Designing a minibinder against the McjB C-terminal domain

An isoleucine sits in the middle of this binding site, on a short strand between a threonine and a tryptophan. A loop and a helix lie just before the strand, and an arginine follows the tryptophan. The target is a microcin J25-processing protein McjB C-terminal domain-containing protein from Hyphomicrobiales.

Target sequence: MLDKLLATGVPEEWRHGRCYPMASALSDLLSLPVVTLTVSTRSDHSPTGWREHVVHAWVRSPDGEGFDAGGFFDESGVQTTFLANTGTIWRNARVIEHADSAALFSHLVECFPEAMDPTHRLHFDILCQQASEVAQEHLVHLAMPALTPA

Starting binder, 91 residues: MEEYISTFEISEDEYDANFGEGEVTIESLLKYFGLDLPDIRERVKSVAENTRNGNIIINFFLRPPDSPEEEEELRRRFEEAGGRYSRRPRR

Co-folded model of the target and the binder:
């Protein structure tokens, strides 16, 4: 994953912590579904002791490959790639498809209820706009080679 | 490259009895299995759990061993603790 991020030329600040805005922007730009790797994690604030957590988000190409700020990747290894080195405990990892960026946001609200706060929402929208600019400059041409004339 | 994994399975009831109200950490899980040793803790990269049929399947993802001798010692320690040590292809 890290090696692919470096290969795409994406600025350093997008190598971590911003996968949700990037997935949202890529979905809008490429008209592709969003996919999340979602787990349960321990939470003192949940009635069950567990809450949902989105570990990573990407878009799915028509041929079934994942695509994110690091470029294309094989989804079959995604749990190992994103969970094997976390230094933490995760439960019931699963891969979930969301139709578009609006569906992704609904899922994020379920996992992070604080995302409904207007300040957090405004920040997320700003990050999505920034992600769109980064994606148009560095990523879109990699995802759609058939639309690039010879 | 290969994944190095040690797998344990315990009931949800036993898990809840030991971890139900407290913080669960890699250290506390290792202590539960009798593997609370610094050299073992350093080798654990993360833990994935899955619930299945009233049981919790606990997978310790391990750093690759540095030698065949170290791998045999690692396998022995985890298997003596009741786990199943495995090595599988990474995709």
């Amino acid at each position: 994953m890290l090696d692919k991020l470096l290969a795409t030329g994406v600025p350093e600040e997008w190598r971590h912590g911003r996968c949700y805005p990037m997935a949202s922007a890529l979905s809008d730009l490429l008209s592709l579904p969003v996919v999340t790797l979602t787990v349960s994690t321990r939470s003192d604030h949940s009635p069950t002791g567990w809450r949902e957590h989105v570990v990573h988000a990407w878009v799915r190409s028509p041929d079934g490959e994942g695509f994110d700020a690091g470029g294309f990747f094989d989804e079959s290894g995604v749990q190992t790639t994103f969970l094997a080195n976390t230094g933490t405990i995760w439960r019931n990892a699963r891969v979930i498809e969301h139709a578009d960026s609006a569906a992704l946001f609904s899922h994020l609200v379920e996992c992070f209820p604080e995302a409904m706060d207007p300040t957090h929402r405004l920040h997320f929208d700003i990050l999505c706009q920034q992600a769109s600019e980064v994606a148009q400059e560095h990523l879109v041409h990699l995802a759609m080679p058939a639309l690039t004339p010879a | 490259m290969e994944e190095y994994i040690s797998t344990f399975e315990i009931s949800e009831d036993e898990y809840d009895a030991n971890f139900g109200e407290g913080e669960v950490t890699i250290e506390s899980l290792l202590k539960y299995f009798g593997l609370d040793l610094p050299d073992i803790r350093e080798r654990v990269k993360s833990v994935a759990e899955n619930t299945r049929n009233g049981n919790i399947i606990i997978n310790f993802f391990l750093r690759p061993p540095d030698s065949p001798e170290e791998e045999e010692e690692l396998r022995r320690r985890f298997e003596e603790a009741g786990g199943r040590y495995s090595r599988r292809p990474r995709r």

The binder's second strand pairs with the target's strand through backbone hydrogen bonds, while its Val24, Ile26, Leu29, Val47 and Glu49 gather around that isoleucine, target Ile89. Every structure and outcome here is a computer prediction, untested in the lab.

Each mutant is built on, and compared with, the best design so far, called the template. Residues belong to the binder unless marked as the target's.

1. Ala48 to Leu and Phe61 to Tyr give a mutant that is expected to be a stronger binder. On the pairing strand, Ala48 only grazed target Trp90, whereas the longer leucine reaches target Leu83, plausibly burying more hydrophobic surface. Tyr61 rests on target Ala84 as phenylalanine did, and Ser46 gains hydrogen bonds to target Asn85 and Thr86. Both changes enter the template.

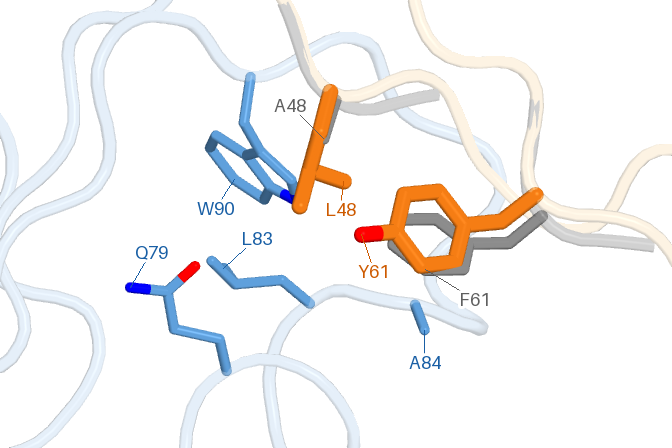
Ala48 to Leu and Phe61 to Tyr near target Gln79, Leu83, Ala84 and Trp90, with old side chains gray, new ones orange and target residues blue. Throughout, dashed lines are the polar contacts of just the one model drawn; the discussion ignores those that don't recur across predictions.

2. With Ile56 to Ser, we expect a much weaker binder. No reliable bound arrangement emerges, although this third-strand isoleucine only brushed target Arg91. So slight a contact hardly explains the loss; perhaps the binder's own fold needs the hydrophobic side chain.

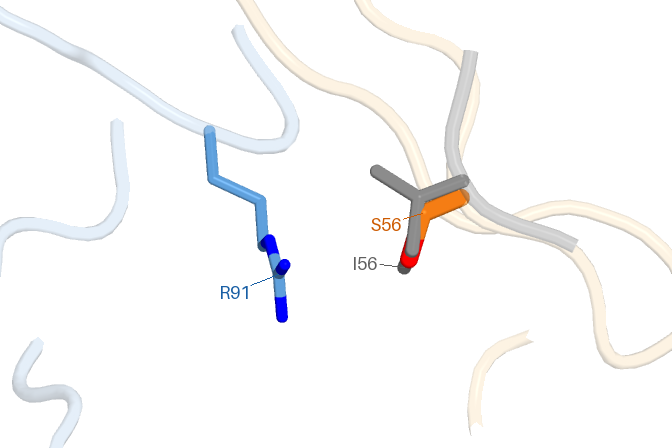
Ile56 to Ser beside target Arg91.

3. Lys45 to Arg with Glu49 to Arg is expected to be a far weaker binder, and its position on the target is uncertain. Lys45 lay against target Ala84 and Asn85, while Glu49 formed a salt bridge with target Arg91. Putting a positive charge opposite that arginine is the likelier problem, though the changes are not separated.

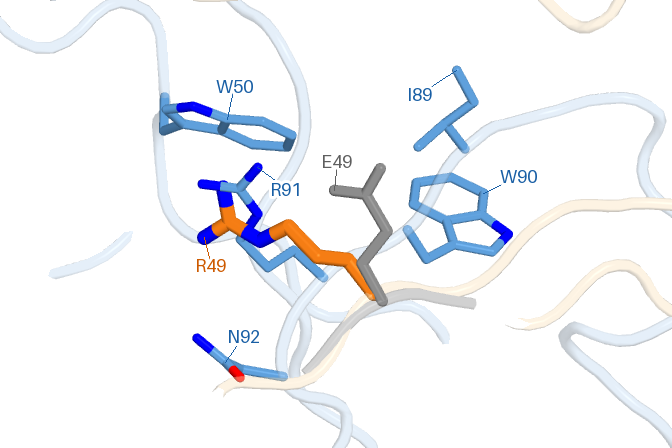
Glu49 to Arg, overlaid on the template's pose, with target Trp50, Ile89, Trp90, Arg91 and Asn92.

4. Changing Asn50 to Glu and Thr51 to Asp makes for a much weaker predicted binder. Thr51 held the end of the pairing strand against target Arg91 and hydrogen-bonded to target Asn92; aspartate keeps no lasting contact. The binder shifts, and Glu50, where asparagine had scarcely reached the target, now meets target Trp50 and bonds to the backbone of target Trp90. Val24 leaves target Ile89.

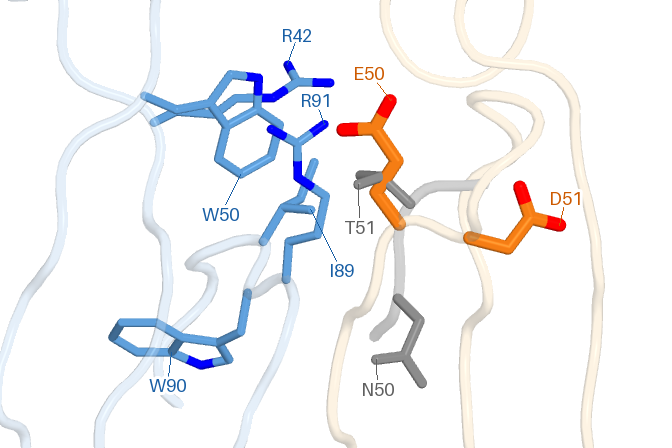
Asn50 to Glu and Thr51 to Asp, with the template overlaid on the new pose, near target Arg42, Trp50, Ile89, Trp90 and Arg91.

5. Gly22 to Leu is expected to be a weaker binder. This loop position keeps its backbone hydrogen bond to target Arg42, but farther away Ser46 loses its bonds to target Asn85 and Thr86. Leucine may restrict a loop that benefits from glycine's flexibility.

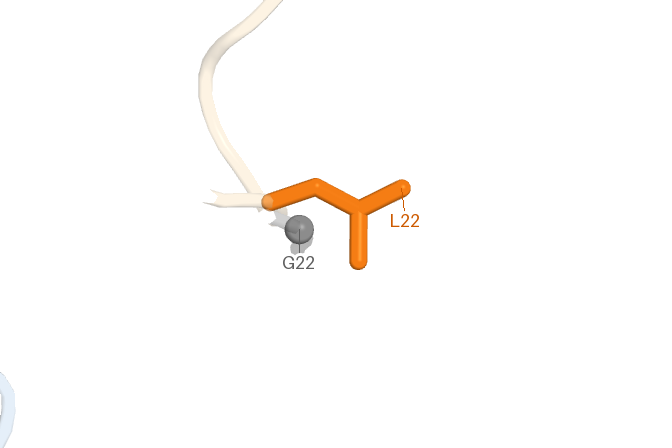
Gly22 to Leu, with no target residue near enough to draw.

6. Ser46 to Leu, Asn50 to Glu and Glu79 to Pro leave the predicted binding about the same, so the template stands. Ser46 hydrogen-bonded along the target backbone from Leu83 to Gly87. Leucine instead packs against target Leu83 and Ala84, which may offset the lost bonds. Glu50 hardly reaches the target, and position 79, in a helix, makes no stable contact. That Glu50 is tolerated here points toward Asp51 as the trouble in mutant 4.

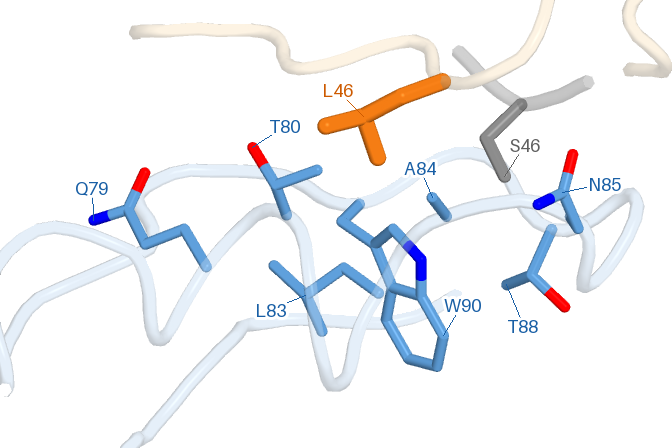
Ser46 to Leu among target Gln79, Thr80, Leu83, Ala84, Asn85, Thr88 and Trp90.

7. A far weaker binder is expected from Val24 to His and Leu48 to Lys, which yield no dependable complex. Val24 touched target Arg42 and Ile89, and Leu48 touched target Leu83. Both changes bring polar groups to largely hydrophobic contacts, and either could be responsible.

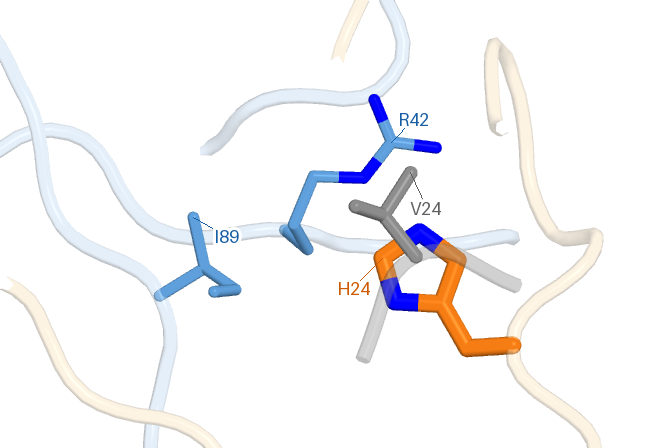
Val24 to His beside target Arg42 and Ile89.

8. The mutant with Ile56 to Asn, Tyr61 to Arg and Arg91 to Ala is also expected to be a much weaker binder, and cannot be placed with confidence. It gives up the ring against target Ala84 and a terminal arginine that only skimmed target Ser76. It also makes position 56 polar, which may be enough, judging by mutant 2.

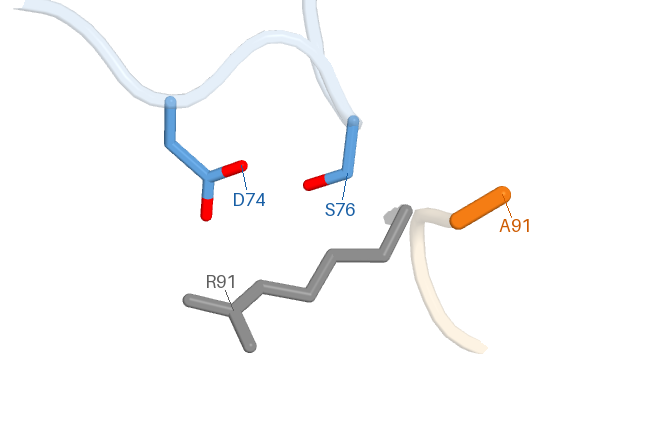
Binder Arg91 to Ala near target Asp74 and Ser76.

9. Ile26 to Leu, Leu48 to Pro and Arg91 to Asn add up to a far weaker expected binder with no settled placement. Ile26, in the second helix, sat against target Gly87. Proline is the natural suspect, since it shortens the side chain that reached target Leu83 and lacks the backbone NH used in strand pairing.

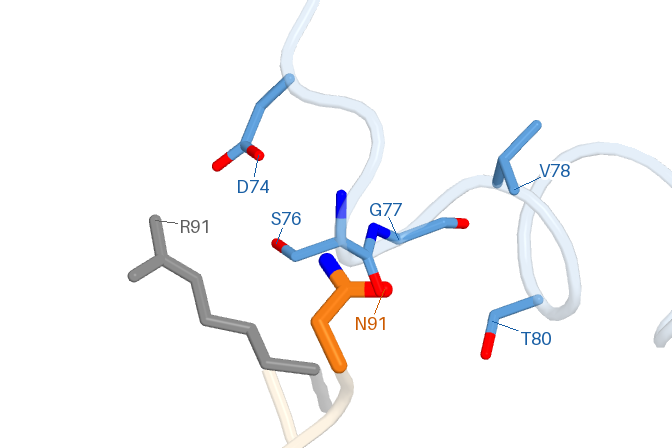
Binder Arg91 to Asn, overlaid on the template's pose, with target Asp74, Ser76, Gly77, Val78 and Thr80.

10. For Val47 to Ala with Arg91 to Tyr, the prediction is a much weaker binder, again without a trustworthy complex. Val47 bonded through its backbone to target Thr88 and Trp90 while its side chain covered target Ile89. Alanine offers less surface and favors strands less, though the change at the tail may also contribute.

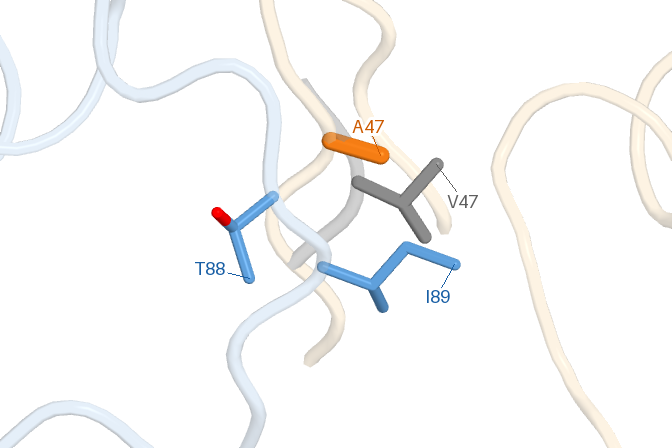
Val47 to Ala beside target Thr88 and Ile89.

11. Leu29 to Ala and Val47 to Gln are expected to make a far weaker binder, whose bound position is unclear. Both original side chains pressed on target Ile89. Shrinking one and making the other polar probably dismantles the hydrophobic pocket around it.

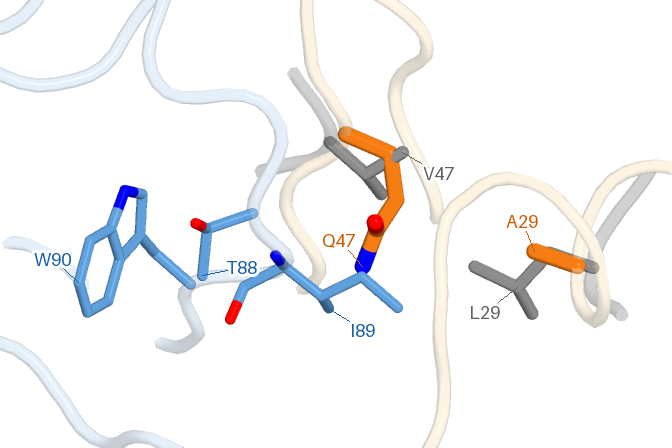
Val47 to Gln and Leu29 to Ala, overlaid on the template's pose, with target Thr88, Ile89 and Trp90.

12. Combine Val47 to Thr, Leu48 to His and Tyr61 to Phe, and a much weaker binder is expected. No convincing complex forms. Threonine has valine's shape but brings a hydroxyl toward target Ile89, while histidine makes the contact with target Leu83 more polar. These look costlier than restoring the original phenylalanine near target Ala84.

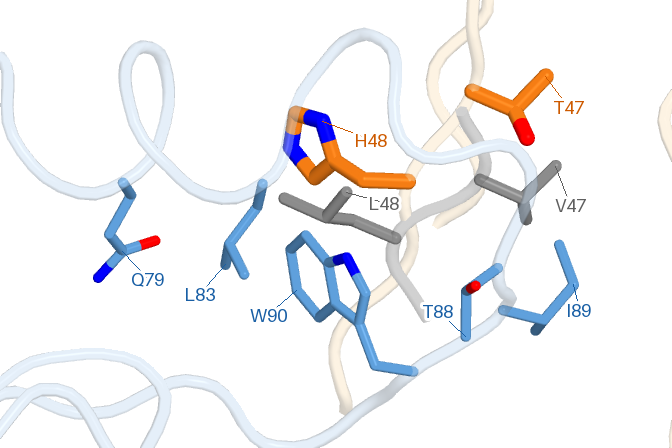
Leu48 to His and Val47 to Thr with target Gln79, Leu83, Thr88, Ile89 and Trp90.

13. Ser46 to Ile, Val47 to Phe and Ser86 to Glu likewise give a far weaker predicted binder that finds no reliable position. Ser86, on the fourth strand, had no regular partner in the target. Isoleucine removes the hydroxyl of Ser46, but mutant 6 managed without it, so a bulky ring crowding target Ile89 seems the better explanation.

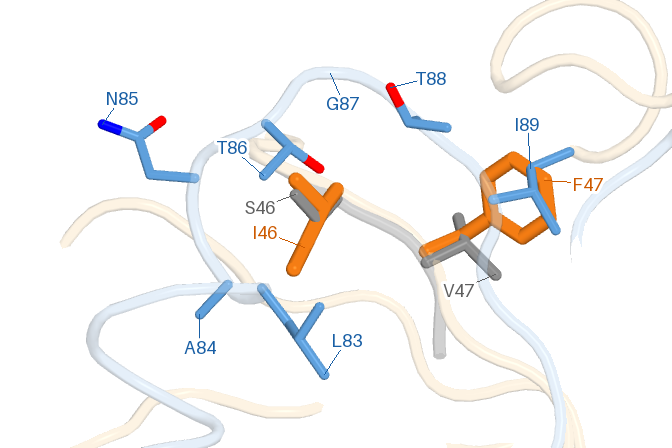
Ser46 to Ile and Val47 to Phe, overlaid on the template's pose, along target Leu83 to Ile89.

14. On its own, Ser46 to Asp is expected to be a weaker binder. Aspartate still touches target Ala84 and bonds to the backbone of target Asn85, but the rest of serine's network disappears. A negative charge probably sits poorly among backbone carbonyls, and it lacks leucine's compensating hydrophobic surface.

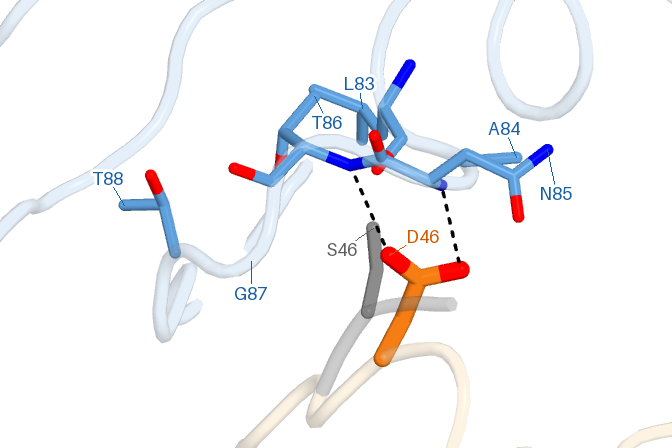
Ser46 to Asp beside target Leu83 to Thr88.

15. From Lys31 to Glu, Leu37 to Asp and Asn59 to Glu, we expect a stronger binder. These positions, in a helix, a loop and a strand, make no sustained target contact before or after. Elsewhere, Glu3 loses its hydrogen bond to target Thr80 and Thr51 its packing on target Arg91. The contacts do not explain the gain, which might reflect added negative charge or a steadier fold. All three changes join the template.

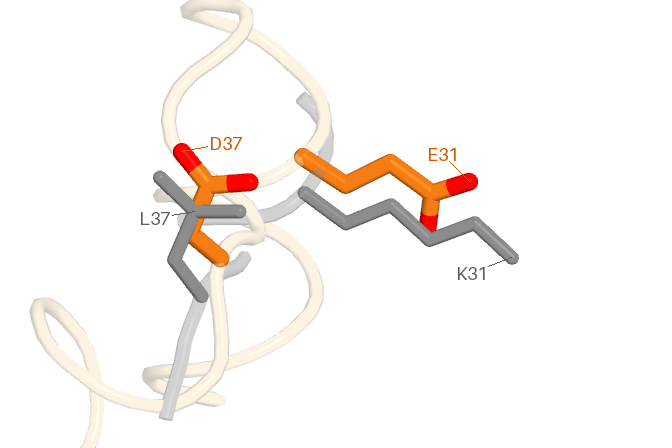
Lys31 to Glu and Leu37 to Asp, with no target residue in drawing range.

16. Lys45 to Thr is expected to be a stronger binder. Where lysine merely packed against target Ala84, threonine hydrogen-bonds to its backbone, while keeping the contact with target Asn85 and the backbone bonds to target Thr86 and Gly87. A short, strand-favoring side chain with a hydroxyl seems to suit this turn. The Glu3 and Thr51 contacts lost in mutant 15 return, and Thr45 is carried forward.

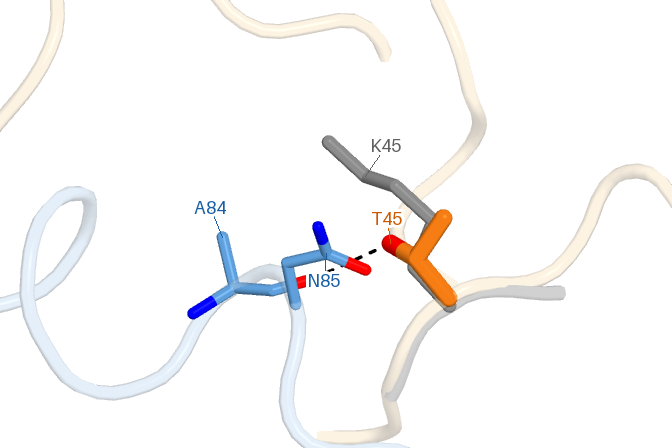
Lys45 to Thr beside target Ala84 and Asn85.

17. Tyr61 to Phe is expected to be an equally good binder, or nearly so, and the template keeps its tyrosine. Either ring rests on target Ala84, so the hydroxyl appears dispensable. This hints that Leu48 drove the gain in mutant 1, although the template has changed since.

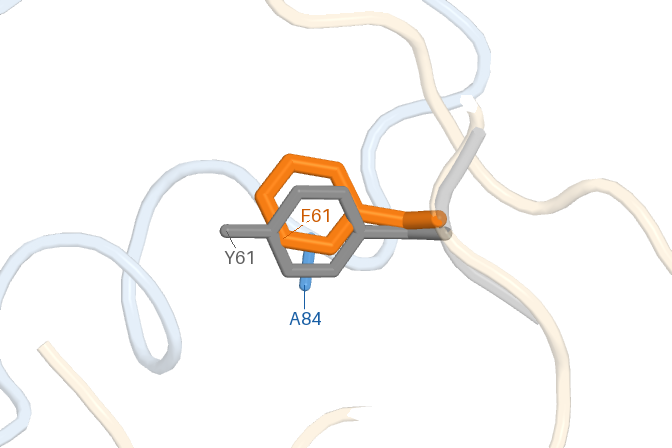
Tyr61 to Phe beside target Ala84.

18. With Glu3 to Ser, Glu49 to Gln and Arg91 to Tyr, the expected result is a much weaker binder. Ser3, on the first strand, touches target Thr80 without glutamate's hydrogen bond. Gln49 keeps the strand pairing but loses the salt bridge to target Arg91. The binder's last residue trades backbone bonds with target Val78, Gln79 and Thr80 for packing on target Phe73, Gly77, Thr81 and Phe82. Ile26 and Leu29 also lose their contacts. The missing salt bridge echoes mutant 3, but no single change can be blamed.

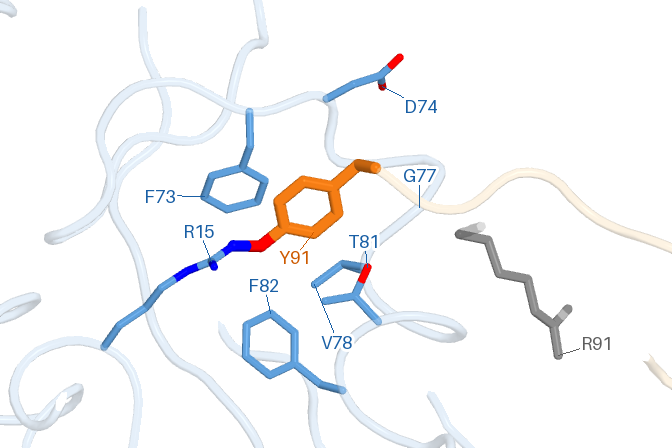
Binder Arg91 to Tyr, with the template overlaid on the new pose, near target Arg15, Phe73, Asp74, Gly77, Val78, Thr81 and Phe82.

The best design is mutant 16, which carries Glu31, Asp37, Thr45, Leu48, Glu59 and Tyr61. It is expected to be a far stronger binder than the starting design, and its interface is modelled with confidence.

Final binder: MEEYISTFEISEDEYDANFGEGEVTIESLLEYFGLDDPDIRERVTSVLENTRNGNIIIEFYLRPPDSPEEEEELRRRFEEAGGRYSRRPRR

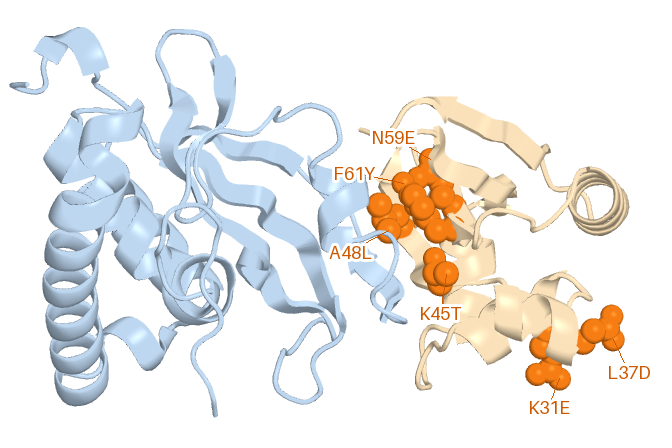
The final complex, with the target pale blue, the binder pale orange and side chains that differ from the start as orange spheres.

For this target, the predictions favor a binder strand, positions 45 to 51, paired with the target from Thr86 to Asn92. At its start, the small hydroxyl side chains of Thr45 and Ser46 bond to the target's backbone around Ala84. In the middle, Val47 joins Val24 and Leu29 in a hydrophobic pocket for target Ile89, with Ile26 alongside, while Leu48 covers target Leu83. At its end, Glu49 offers a negative charge to target Arg91 and Thr51 bonds to target Asn92. Around the strand, the predictions favor glycine at 22, isoleucine at 56 and either tyrosine or phenylalanine at 61, with Glu3 and the arginine tail meeting the target's helix.

They disfavor leucine at 22, aspartate at 46 and serine at 56, each tried alone. On the less direct evidence of combined changes, they also argue against replacing Val47, putting a polar residue or proline at 48, removing the charge at 49, or placing aspartate at 51.